# A helical minibinder against a Ferruginibacter Dps protein

The binder covered a patch of a Dps family protein from Ferruginibacter where several helices lie beside an exposed loop. The helices presented both hydrophobic and charged side chains, while the loop offered backbone groups for hydrogen bonding.

Target sequence: MKPNLGIPENHLQVISLELNKLLSDEFILYTKSRNYHWNIEGSNFSEMHQFYERQVNEINVMIDDIAERIRTIGFYAEARLEDYLKLTSLIEQPFTNSQNDQLKNLLGSHETIINNLRRLATLFADKHKDVGSSDFAVQLLEKHEKMAWMIRAHLSGH

Starting binder, 84 residues: NETLRLLIDLMIALIEAIVDYQEEDYEYDDDDDDEEYEITSELRTLLNKFRQMSRTGSDDVELVRRLMIQFLAIFFRLYEIRRR

Co-folded model of the target and the binder:
Amino acid sequence: MKPNLGIPENHLQVISLELNKLLSDEFILYTKSRNYHWNIEGSNFSEMHQFYERQVNEINVMIDDIAERIRTIGFYAEARLEDYLKLTSLIEQPFTNSQNDQLKNLLGSHETIINNLRRLATLFADKHKDVGSSDFAVQLLEKHEKMAWMIRAHLSGH
Amino acid sequence: NETLRLLIDLMIALIEAIVDYQEEDYEYDDDDDDEEYEITSELRTLLNKFRQMSRTGSDDVELVRRLMIQFLAIFFRLYEIRRR
């Protein structure tokens, strides 16, 4: 049954496309974060293992929220890894056990998502008149900004 | 290596120019062209990937090659639409 949300379907279709691209980015970020959570070594292993775990758990919640928002506006969420790889803006780096490299790789991913979410917040509100989806994007933006700050704090001098 | 960096930066500049041109003339309405929006969205995805490679100083020649092939395919689709 198609929803009647006060937004034309062609606008919701564009919003769903953008949210599915965001979902794909979150899955790539999730996978990269799990890689570092699983494979971290060193004298500060316990701290970093737990840090990466907290990041992974936060991303997992955001993934579910994004998929359910797509469903809420009347569209299907992408759920195949092949489709995520086609849609994502994120790149995956070769294996590294350097903590600084791991953190820099994740920071770059968060910053890419942050910049996209900032664009989406304006796009959804101004072009599509969907303040609900815009507010949703802003909530994710703030979460990613906080997660990026935590990563910068581990890189020192921040 | 330096040549690869220059190529990445050139691709960023080129894709940015195309995306800016597309978005300058683009307006949403009931008769709007969904295909043109999808092409611009795909270009933005490529742009973000090249930007990430530039920031990290990537040496991944094979990835650059694949992204350039994707760009050419997208650009050809854009050419077909604008041929009218």
């Amino acid at each position: 049954m198609k929803p009647n949300l006060g937004i034309p379907e062609n606008h919701l279709q564009v919003i769903s496309l953008e949210l599915n691209k965001l979902l794909s980015d979150e899955f790539i970020l999730y996978t990269k974060s799990r890689n570092y959570h699983w494979n971290i070594e060193g004298s500060n292993f316990s701290e970093m293992h737990q840090f990466y775990e907290r990041q992974v758990n936060e991303i997992n919640v955001m993934i579910d929220d994004i998929a359910e928002r797509i469903r809420t506006i009347g569209f299907y969420a992408e759920a195949r890894l092949e489709d995520y790889l086609k849609l994502t803006s994120l790149i995956e780096q070769p294996f590294t056990n350097s903590q600084n490299d791991q953190l820099k790789n994740l920071l770059g991913s968060h910053e890419t998502i942050i910049n996209n979410l900032r664009r989406l917040a304006t796009l959804f509100a101004d072009k599509h008149k969907d303040v609900g989806s815009s507010d949703f994007a802003v909530q994710l933006l703030e979460k990613h900004e906080k997660m990026a700050w935590m990563i910068r704090a581990h890189l020192s001098g921040h | 290596n330096e040549t690869l960096r220059l190529l990445i930066d050139l691709m960023i500049a080129l894709i940015e120019a195309i995306v800016d041109y597309q978005e300058e003339d683009y307006e949403y309405d009931d008769d709007d062209d969904d295909e043109e929006y999808e092409i611009t969205s795909e270009l933005r995805t490529l742009l973000n990937k090249f930007r990430q490679m530039s920031r990290t100083g990537s040496d991944d020649v094979e990835l650059v090659r694949r992204l350039m092939i994707q760009f050419l395919a997208i650009f050809f689709r854009l050419y077909e639409i604008r041929r009218r």

At the start, the binder's second helix made most of the contacts, reaching from target Val14, Leu17, Glu18 and Lys21 to the loop around Ser89 and Ile91. Its first helix touched target Lys127 and His128, and its third touched Ile91.

Nothing here was measured, and every structure and outcome was computed by prediction. Each mutant was built on and compared with the baseline, the best design up to that point. All changes were in the binder.

## 1. Positions 30, 41 and 45

Changing Asp30 to His, Ser41 to Arg and Thr45 to Asp was predicted to impair binding severely. Asp30, in a loop, had made no lasting contact, but Ser41 and Thr45 in the second helix had both hydrogen-bonded to target Lys21. Arginine may have crowded and repelled that lysine, although the mutant could not be placed reliably enough to tell. The starting design remained the baseline.

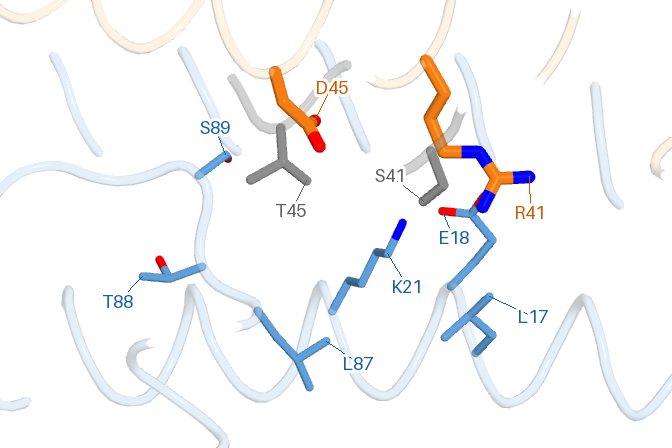
Thr45 to Asp and Ser41 to Arg near target Glu18, Lys21 and Ser89, with old side chains gray, new ones orange and target residues blue. The close-ups each come from a single predicted structure, whose polar contacts are dashed; the discussion ignores those that don't recur across predictions.

## 2. Positions 37, 41 and 49

Tyr37 to Arg, Ser41 to Glu and Lys49 to Ser together brought a large predicted loss of binding and were discarded. Tyr37 had rested on target Val14 and Leu17 while hydrogen-bonding to Glu18, and Lys49 had lain against target Ser89 and Ile91. The changes removed a ring and a long aliphatic chain, plausibly weakening both patches, but no trustworthy bound arrangement emerged.

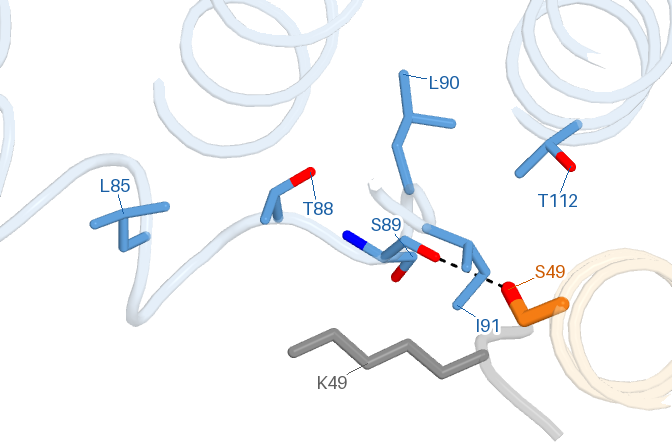
Lys49 to Ser beside target Thr88, Ser89, Leu90 and Ile91.

## 3. Positions 37, 41 and 45

A mutant combining Tyr37 to Glu, Ser41 to Lys and Thr45 to Gln was predicted to bind far more weakly, so the baseline stood. Its position on the target was uncertain. Judging from the old contacts, it may have put like charges together, with binder Glu37 near target Glu18 and binder Lys41 near target Lys21.

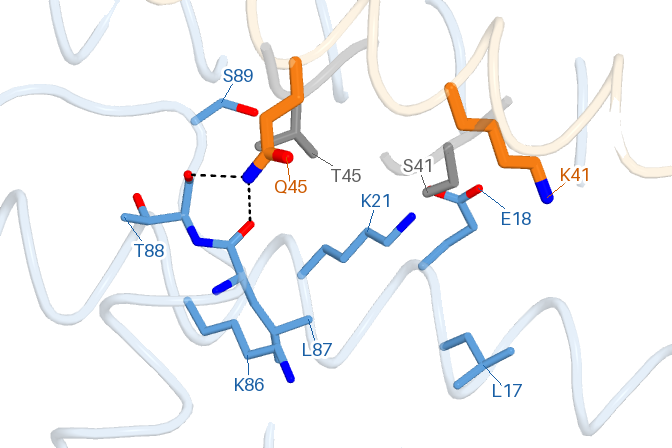
Thr45 to Gln and Ser41 to Lys near target Glu18, Lys21 and Ser89.

## 4. Positions 49 and 52

Lys49 to Tyr with Gln52 to Glu was predicted to impair binding greatly, and neither was kept. Gln52 had hydrogen-bonded to the backbone of target Ser89 and Ile91. Glutamate has a similar shape but cannot normally donate a hydrogen bond, and tyrosine at 49 added rigid bulk beside the same loop. Without a dependable model of the complex, both explanations remained tentative.

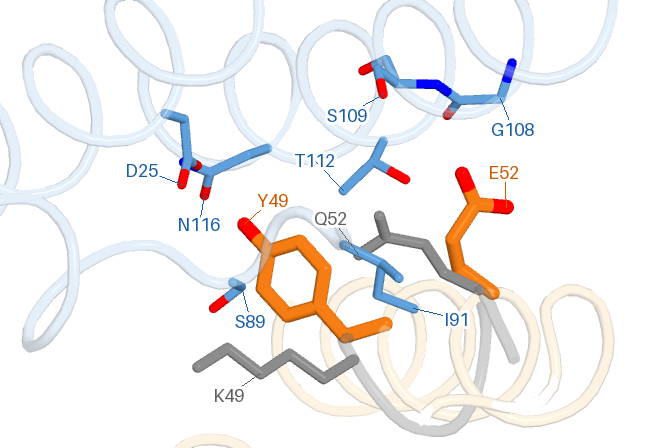
Gln52 to Glu and Lys49 to Tyr near target Ser89, Ile91 and Thr112.

## 5. Positions 28 and 48

Changing Tyr28 to Ile and Asn48 to Asp was predicted to improve binding. At the end of the first helix, Tyr28 had leaned on target Lys127 and His128. Isoleucine kept His128 and reached His11 and Val14 instead of Lys127, which now formed a backbone hydrogen bond with binder Tyr26. Asp48 preserved the packing on target Ser89 and Thr112 and added a hydrogen bond to Ser89. Either change could have supplied the gain, and both entered the baseline.

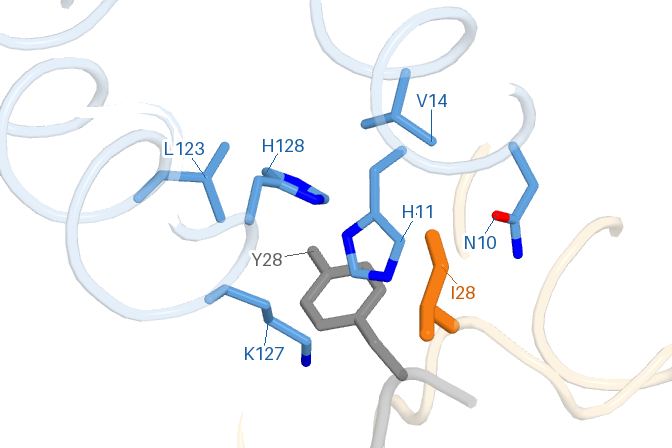
Tyr28 to Ile among target His11, Val14, Lys127 and His128.

## 6. Positions 27, 34 and 45

Glu27 to Leu, Asp34 to Tyr and Thr45 to Ser were together predicted to improve binding, and this mutant became the baseline. Asp34 had made no stable contact, whereas tyrosine covered target Gln13, Val14 and Leu17, a suitable surface for a ring. Ser45 kept the hydrogen bond to target Lys21 and added one to Ser89. Glu27 had only grazed target Lys127, and leucine found no regular partner.

Binder Glu38 also gained packing on target Leu17, and binder Lys49 on Leu90, while the recent hydrogen bonds from binder Tyr26 and Asp48 disappeared. The added hydrophobic cover was a plausible, though untested, source of the gain.

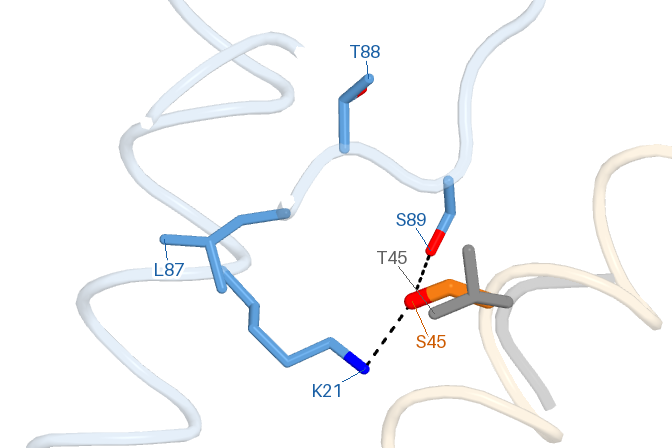
Thr45 to Ser near target Lys21, Thr88 and Ser89.

## 7. Positions 38 and 41

Predicted binding fell sharply with Glu38 to Tyr and Ser41 to Asp, which were dropped. Tyr38 touched target Leu17 as glutamate had, but binder Tyr34 lost its hold there. Asp41 made a salt bridge with target Lys21 while also approaching the negative Glu18, and binder Ser45 lost its hydrogen bond to Lys21. With opposite charges so close together on the target, attraction to one may have come with repulsion from the other.

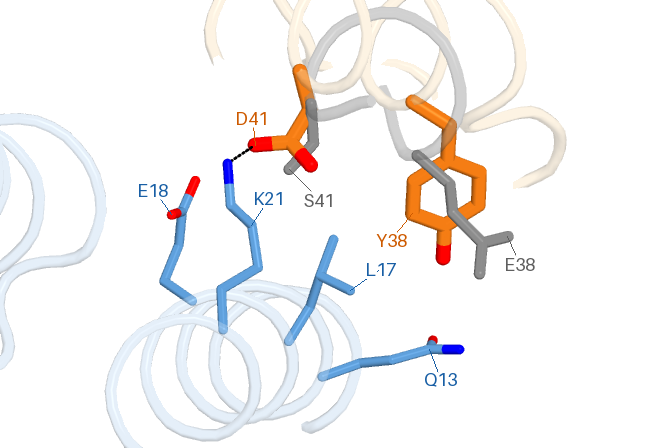
Ser41 to Asp and Glu38 to Tyr facing target Leu17, Glu18 and Lys21.

## 8. Positions 37 and 52

Tyr37 to Trp, paired with Gln52 to Asn, was predicted to impair binding. Tryptophan retained target Val14 and the hydrogen bond to Glu18, but traded packing on Leu17 and Glu18 for Leu123. Asparagine, one methylene shorter than glutamine, lost the hydrogen bonds to the target loop's backbone and touched only Ile91, suggesting that reach mattered. A new hydrogen bond from binder Ser41 to target Glu18 did not compensate, and the baseline was retained.

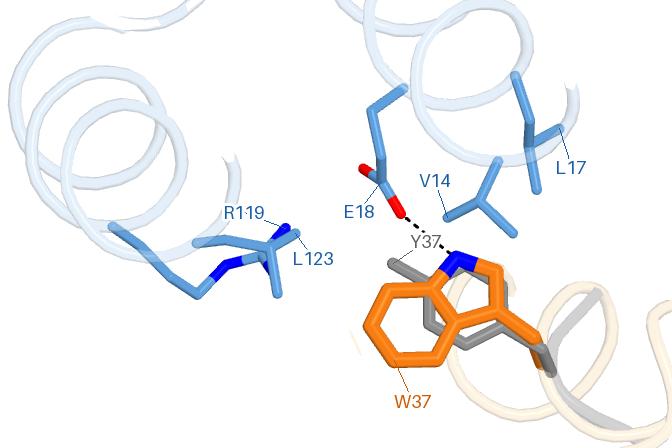
Tyr37 to Trp near target Val14, Leu17, Glu18 and Leu123.

## 9. Positions 44 and 45

Introducing Arg44 to Pro and Ser45 to Pro was predicted to impair binding severely. Pro44 lost arginine's packing on target Arg119, and Pro45 touched target Lys21 and Ser89 without serine's hydrogen bonds. Proline also lacks the backbone NH that a helix needs, so the pair probably distorted the second helix. Consistent with this, binder Tyr34, Tyr37 and Ser41 all lost contacts. The mutant was set aside.

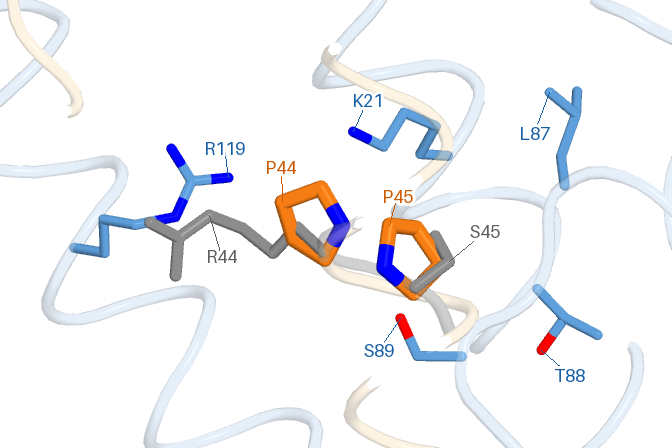
Ser45 to Pro and Arg44 to Pro opposite target Lys21, Ser89 and Arg119.

## 10. Positions 37 and 45

With Tyr37 to Met and Ser45 to Asn, predicted binding was much weaker, and the baseline stayed. Methionine kept only target Val14, giving up Leu17 and Glu18, and binder Tyr34 and Glu38 also came off Leu17. Asn45 still hydrogen-bonded to target Lys21, with a bond to the Leu87 backbone replacing the one to Ser89. Uncovering the hydrophobic patch seemed the likelier cost.

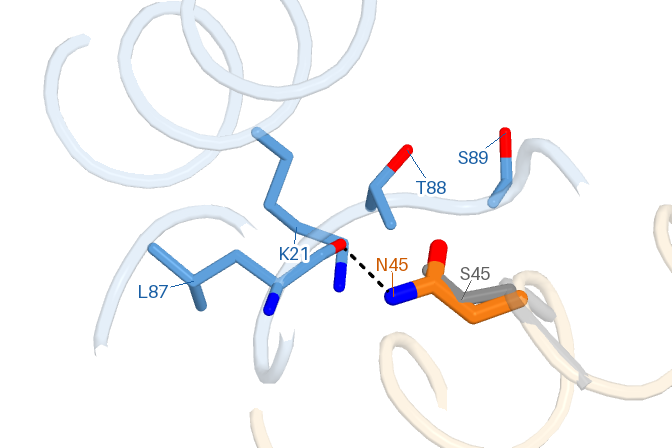
Ser45 to Asn near target Lys21, Leu87 and Ser89.

## 11. Positions 44 and 48

Arg44 to Ala and Asp48 to Lys were predicted to impair binding greatly and were not carried forward. Alanine removed a like-charge approach to target Arg119, but also the packing against it. Lys48 kept target Ser89 and lost Thr112. Binder Gln52 gave up part of its grip on the target loop, while binder Lys49 and Gln70 found the backbone of target Leu85 and Lys86, suggesting that the binder had shifted.

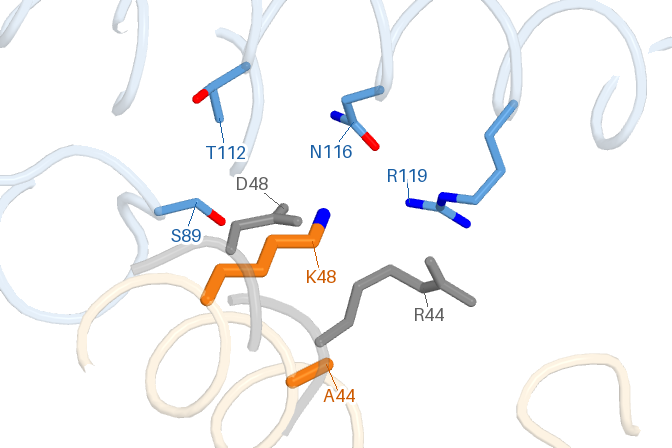
Asp48 to Lys and Arg44 to Ala near target Ser89, Thr112 and Arg119.

## 12. Positions 29 and 56

The pair Asp29 to Ala and Thr56 to Leu was predicted to improve binding and was adopted as the baseline. Thr56, late in the second helix, had lacked a steady partner, whereas leucine packed on target Lys104, whose aliphatic stem can suit a hydrophobic neighbor.

In the binder's loop, Asp29 had just brushed target Asn10, while Ala29 formed a backbone hydrogen bond with Lys127. Binder Tyr26 gained hydrogen bonds to target Lys127 and His128, and binder Asp32 formed a salt bridge with Lys127. Removing a charge may have let this acidic loop settle differently, although the two changes were not tested separately.

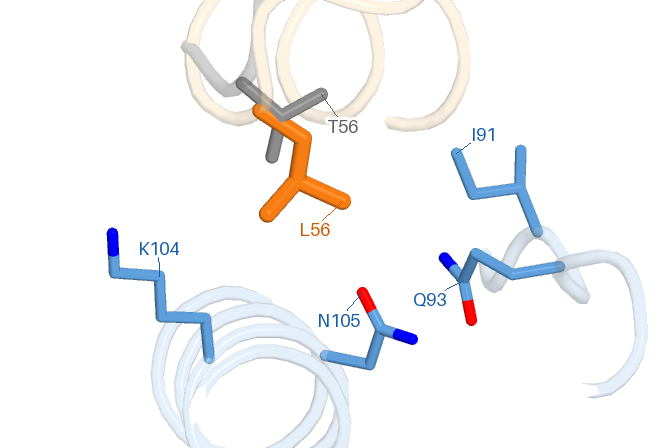
Thr56 to Leu near target Ile91, Gln93 and Lys104.

## 13. Positions 21 and 55

Tyr21 to Ala with Arg55 to Ala left predicted binding essentially unchanged, and the baseline was kept. Position 21, in the binder's first helix, had no persistent contact before or after. Ala55 lost arginine's salt bridge to target Glu111, which apparently contributed little, perhaps because water competes well for exposed charges.

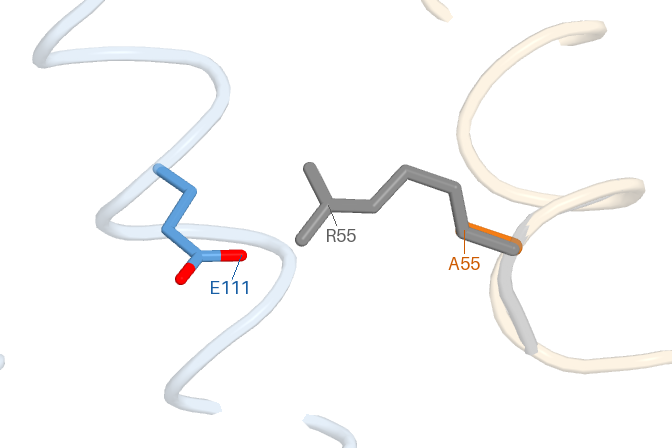
Arg55 to Ala opposite target Glu111.

## 14. Positions 37 and 41

Changing Tyr37 to Phe and Ser41 to Gly was predicted to impair binding severely, so both were rejected. Each removed a hydroxyl. Phe37 still covered target Val14 and Leu17 but lost Glu18, and Gly41 kept only the backbone hydrogen bond to target Lys21. Binder Tyr26 and Ala29 also lost their hydrogen bonds to the target. The hydroxyls may have helped position the binder, though glycine could also have loosened the helix.

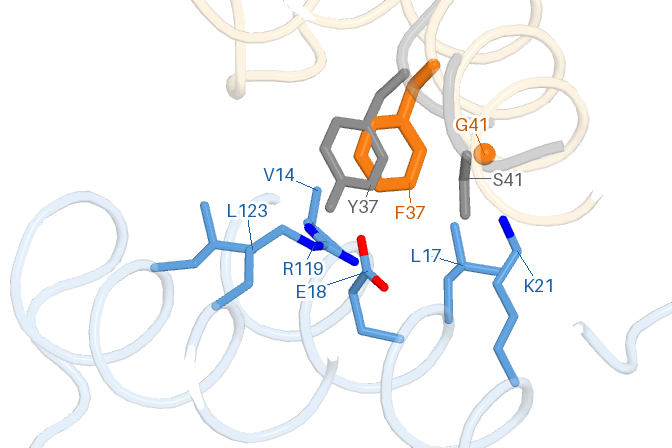
Tyr37 to Phe and Ser41 to Gly facing target Val14, Leu17, Glu18 and Lys21.

## 15. Positions 32 and 53

Asp32 to Ala and Met53 to Ala together were predicted to impair binding, leaving the baseline in place. Ala32 lost the salt bridge to target Lys127, while position 53 made only glancing contact with target Ile91 in either form. The salt bridge was the more visible loss, although methionine may have supported the binder's own fold.

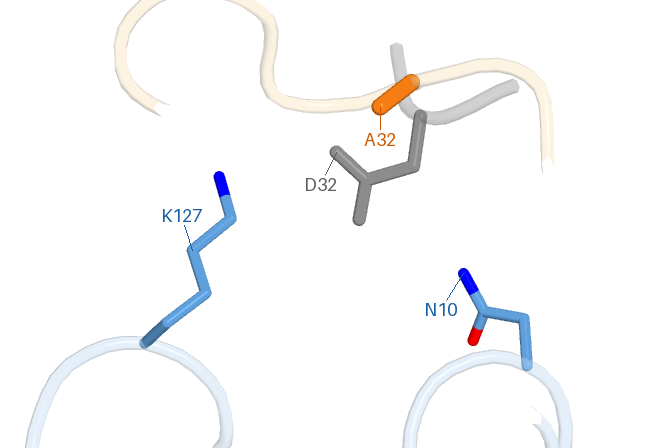
Asp32 to Ala near target Asn10 and Lys127.

## 16. Positions 34, 53 and 63

A large predicted loss of binding followed Tyr34 to Pro, Met53 to Thr and Leu63 to Phe, and none was retained. Pro34 kept target Gln13 but no longer reached Val14 or Leu17. Thr53 still only skimmed target Ile91, and Phe63, in the third helix, packed on it as leucine had. Losing the ring at 34 was the most evident explanation, and new contacts from binder Asp32 to target His11 and binder Leu56 to target Gln93 did not offset the loss.

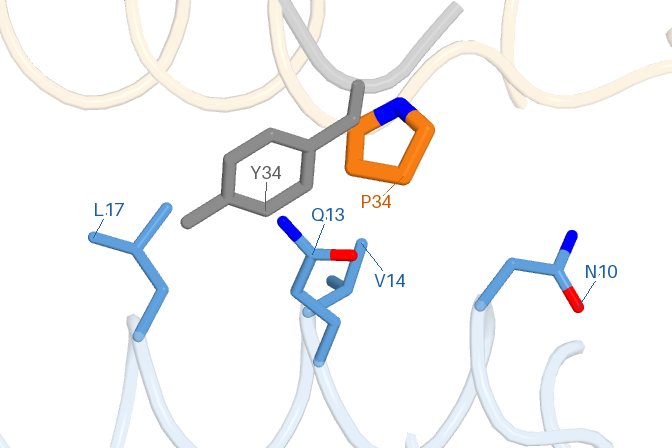
Tyr34 to Pro beside target Gln13, Val14 and Leu17.

## 17. Positions 49 and 84

Lys49 to Ile with Arg84 to Gln was predicted to impair binding greatly and was not adopted. Residue 84, at the binder's C terminus, had no regular contact either way. In the baseline, Lys49 lay along target residues Thr88 to Ile91 and hydrogen-bonded to the Thr88 backbone. Isoleucine kept only Ser89 and Ile91, and binder Leu63 lost target Ile91. Lysine's length and amino group probably suited this loop better than a short, branched hydrocarbon.

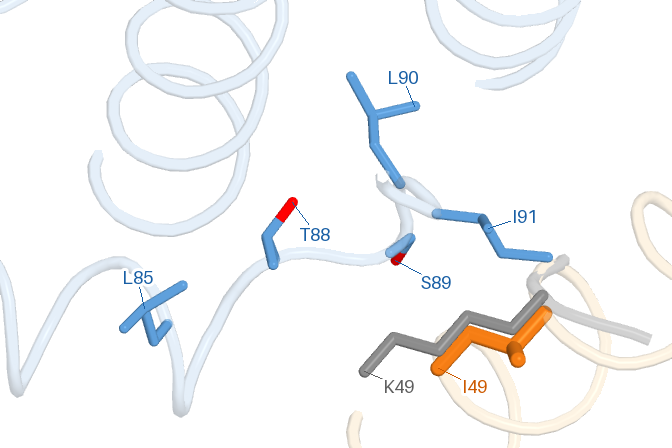
Lys49 to Ile along target Thr88, Ser89, Leu90 and Ile91.

## The resulting design

The best design was mutant 12, which carried Glu27 to Leu, Tyr28 to Ile, Asp29 to Ala, Asp34 to Tyr, Thr45 to Ser, Asn48 to Asp and Thr56 to Leu. It was predicted to bind far better than the starting design, with a confidently modelled interface.

Final sequence: NETLRLLIDLMIALIEAIVDYQEEDYLIADDDDYEEYEITSELRSLLDKFRQMSRLGSDDVELVRRLMIQFLAIFFRLYEIRRR

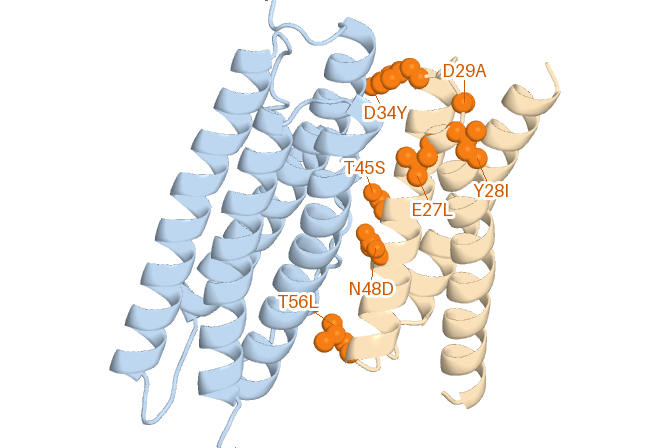
The final complex, with the target pale blue, the binder pale orange and side chains that differ from the start as orange spheres.

## What the target wants from a binder

Because changes came in groups, the preferences at single positions are inferences. The predictions favored an intact second helix with tyrosines at 34 and 37 covering target Val14 and Leu17, the latter also hydrogen-bonding to Glu18. Small hydroxyl side chains suited binder positions 41 and 45, beside target Lys21. Along the target's Thr88 to Ile91 loop, the favored binder residues were Asp48 for packing, and Lys49 and Gln52, long enough to pack and hydrogen-bond to the backbone.

At the edges, the predictions favored binder Leu56 against target Lys104, and binder Tyr26, Ala29 and Asp32 around target Lys127. Binder Arg44 appeared worth keeping despite facing target Arg119, whereas the salt bridge from binder Arg55 appeared dispensable. The predictions argued against charge or glycine at 41, replacing Tyr37, shortening 49 or 52, a positive charge at 48, and proline in the second helix.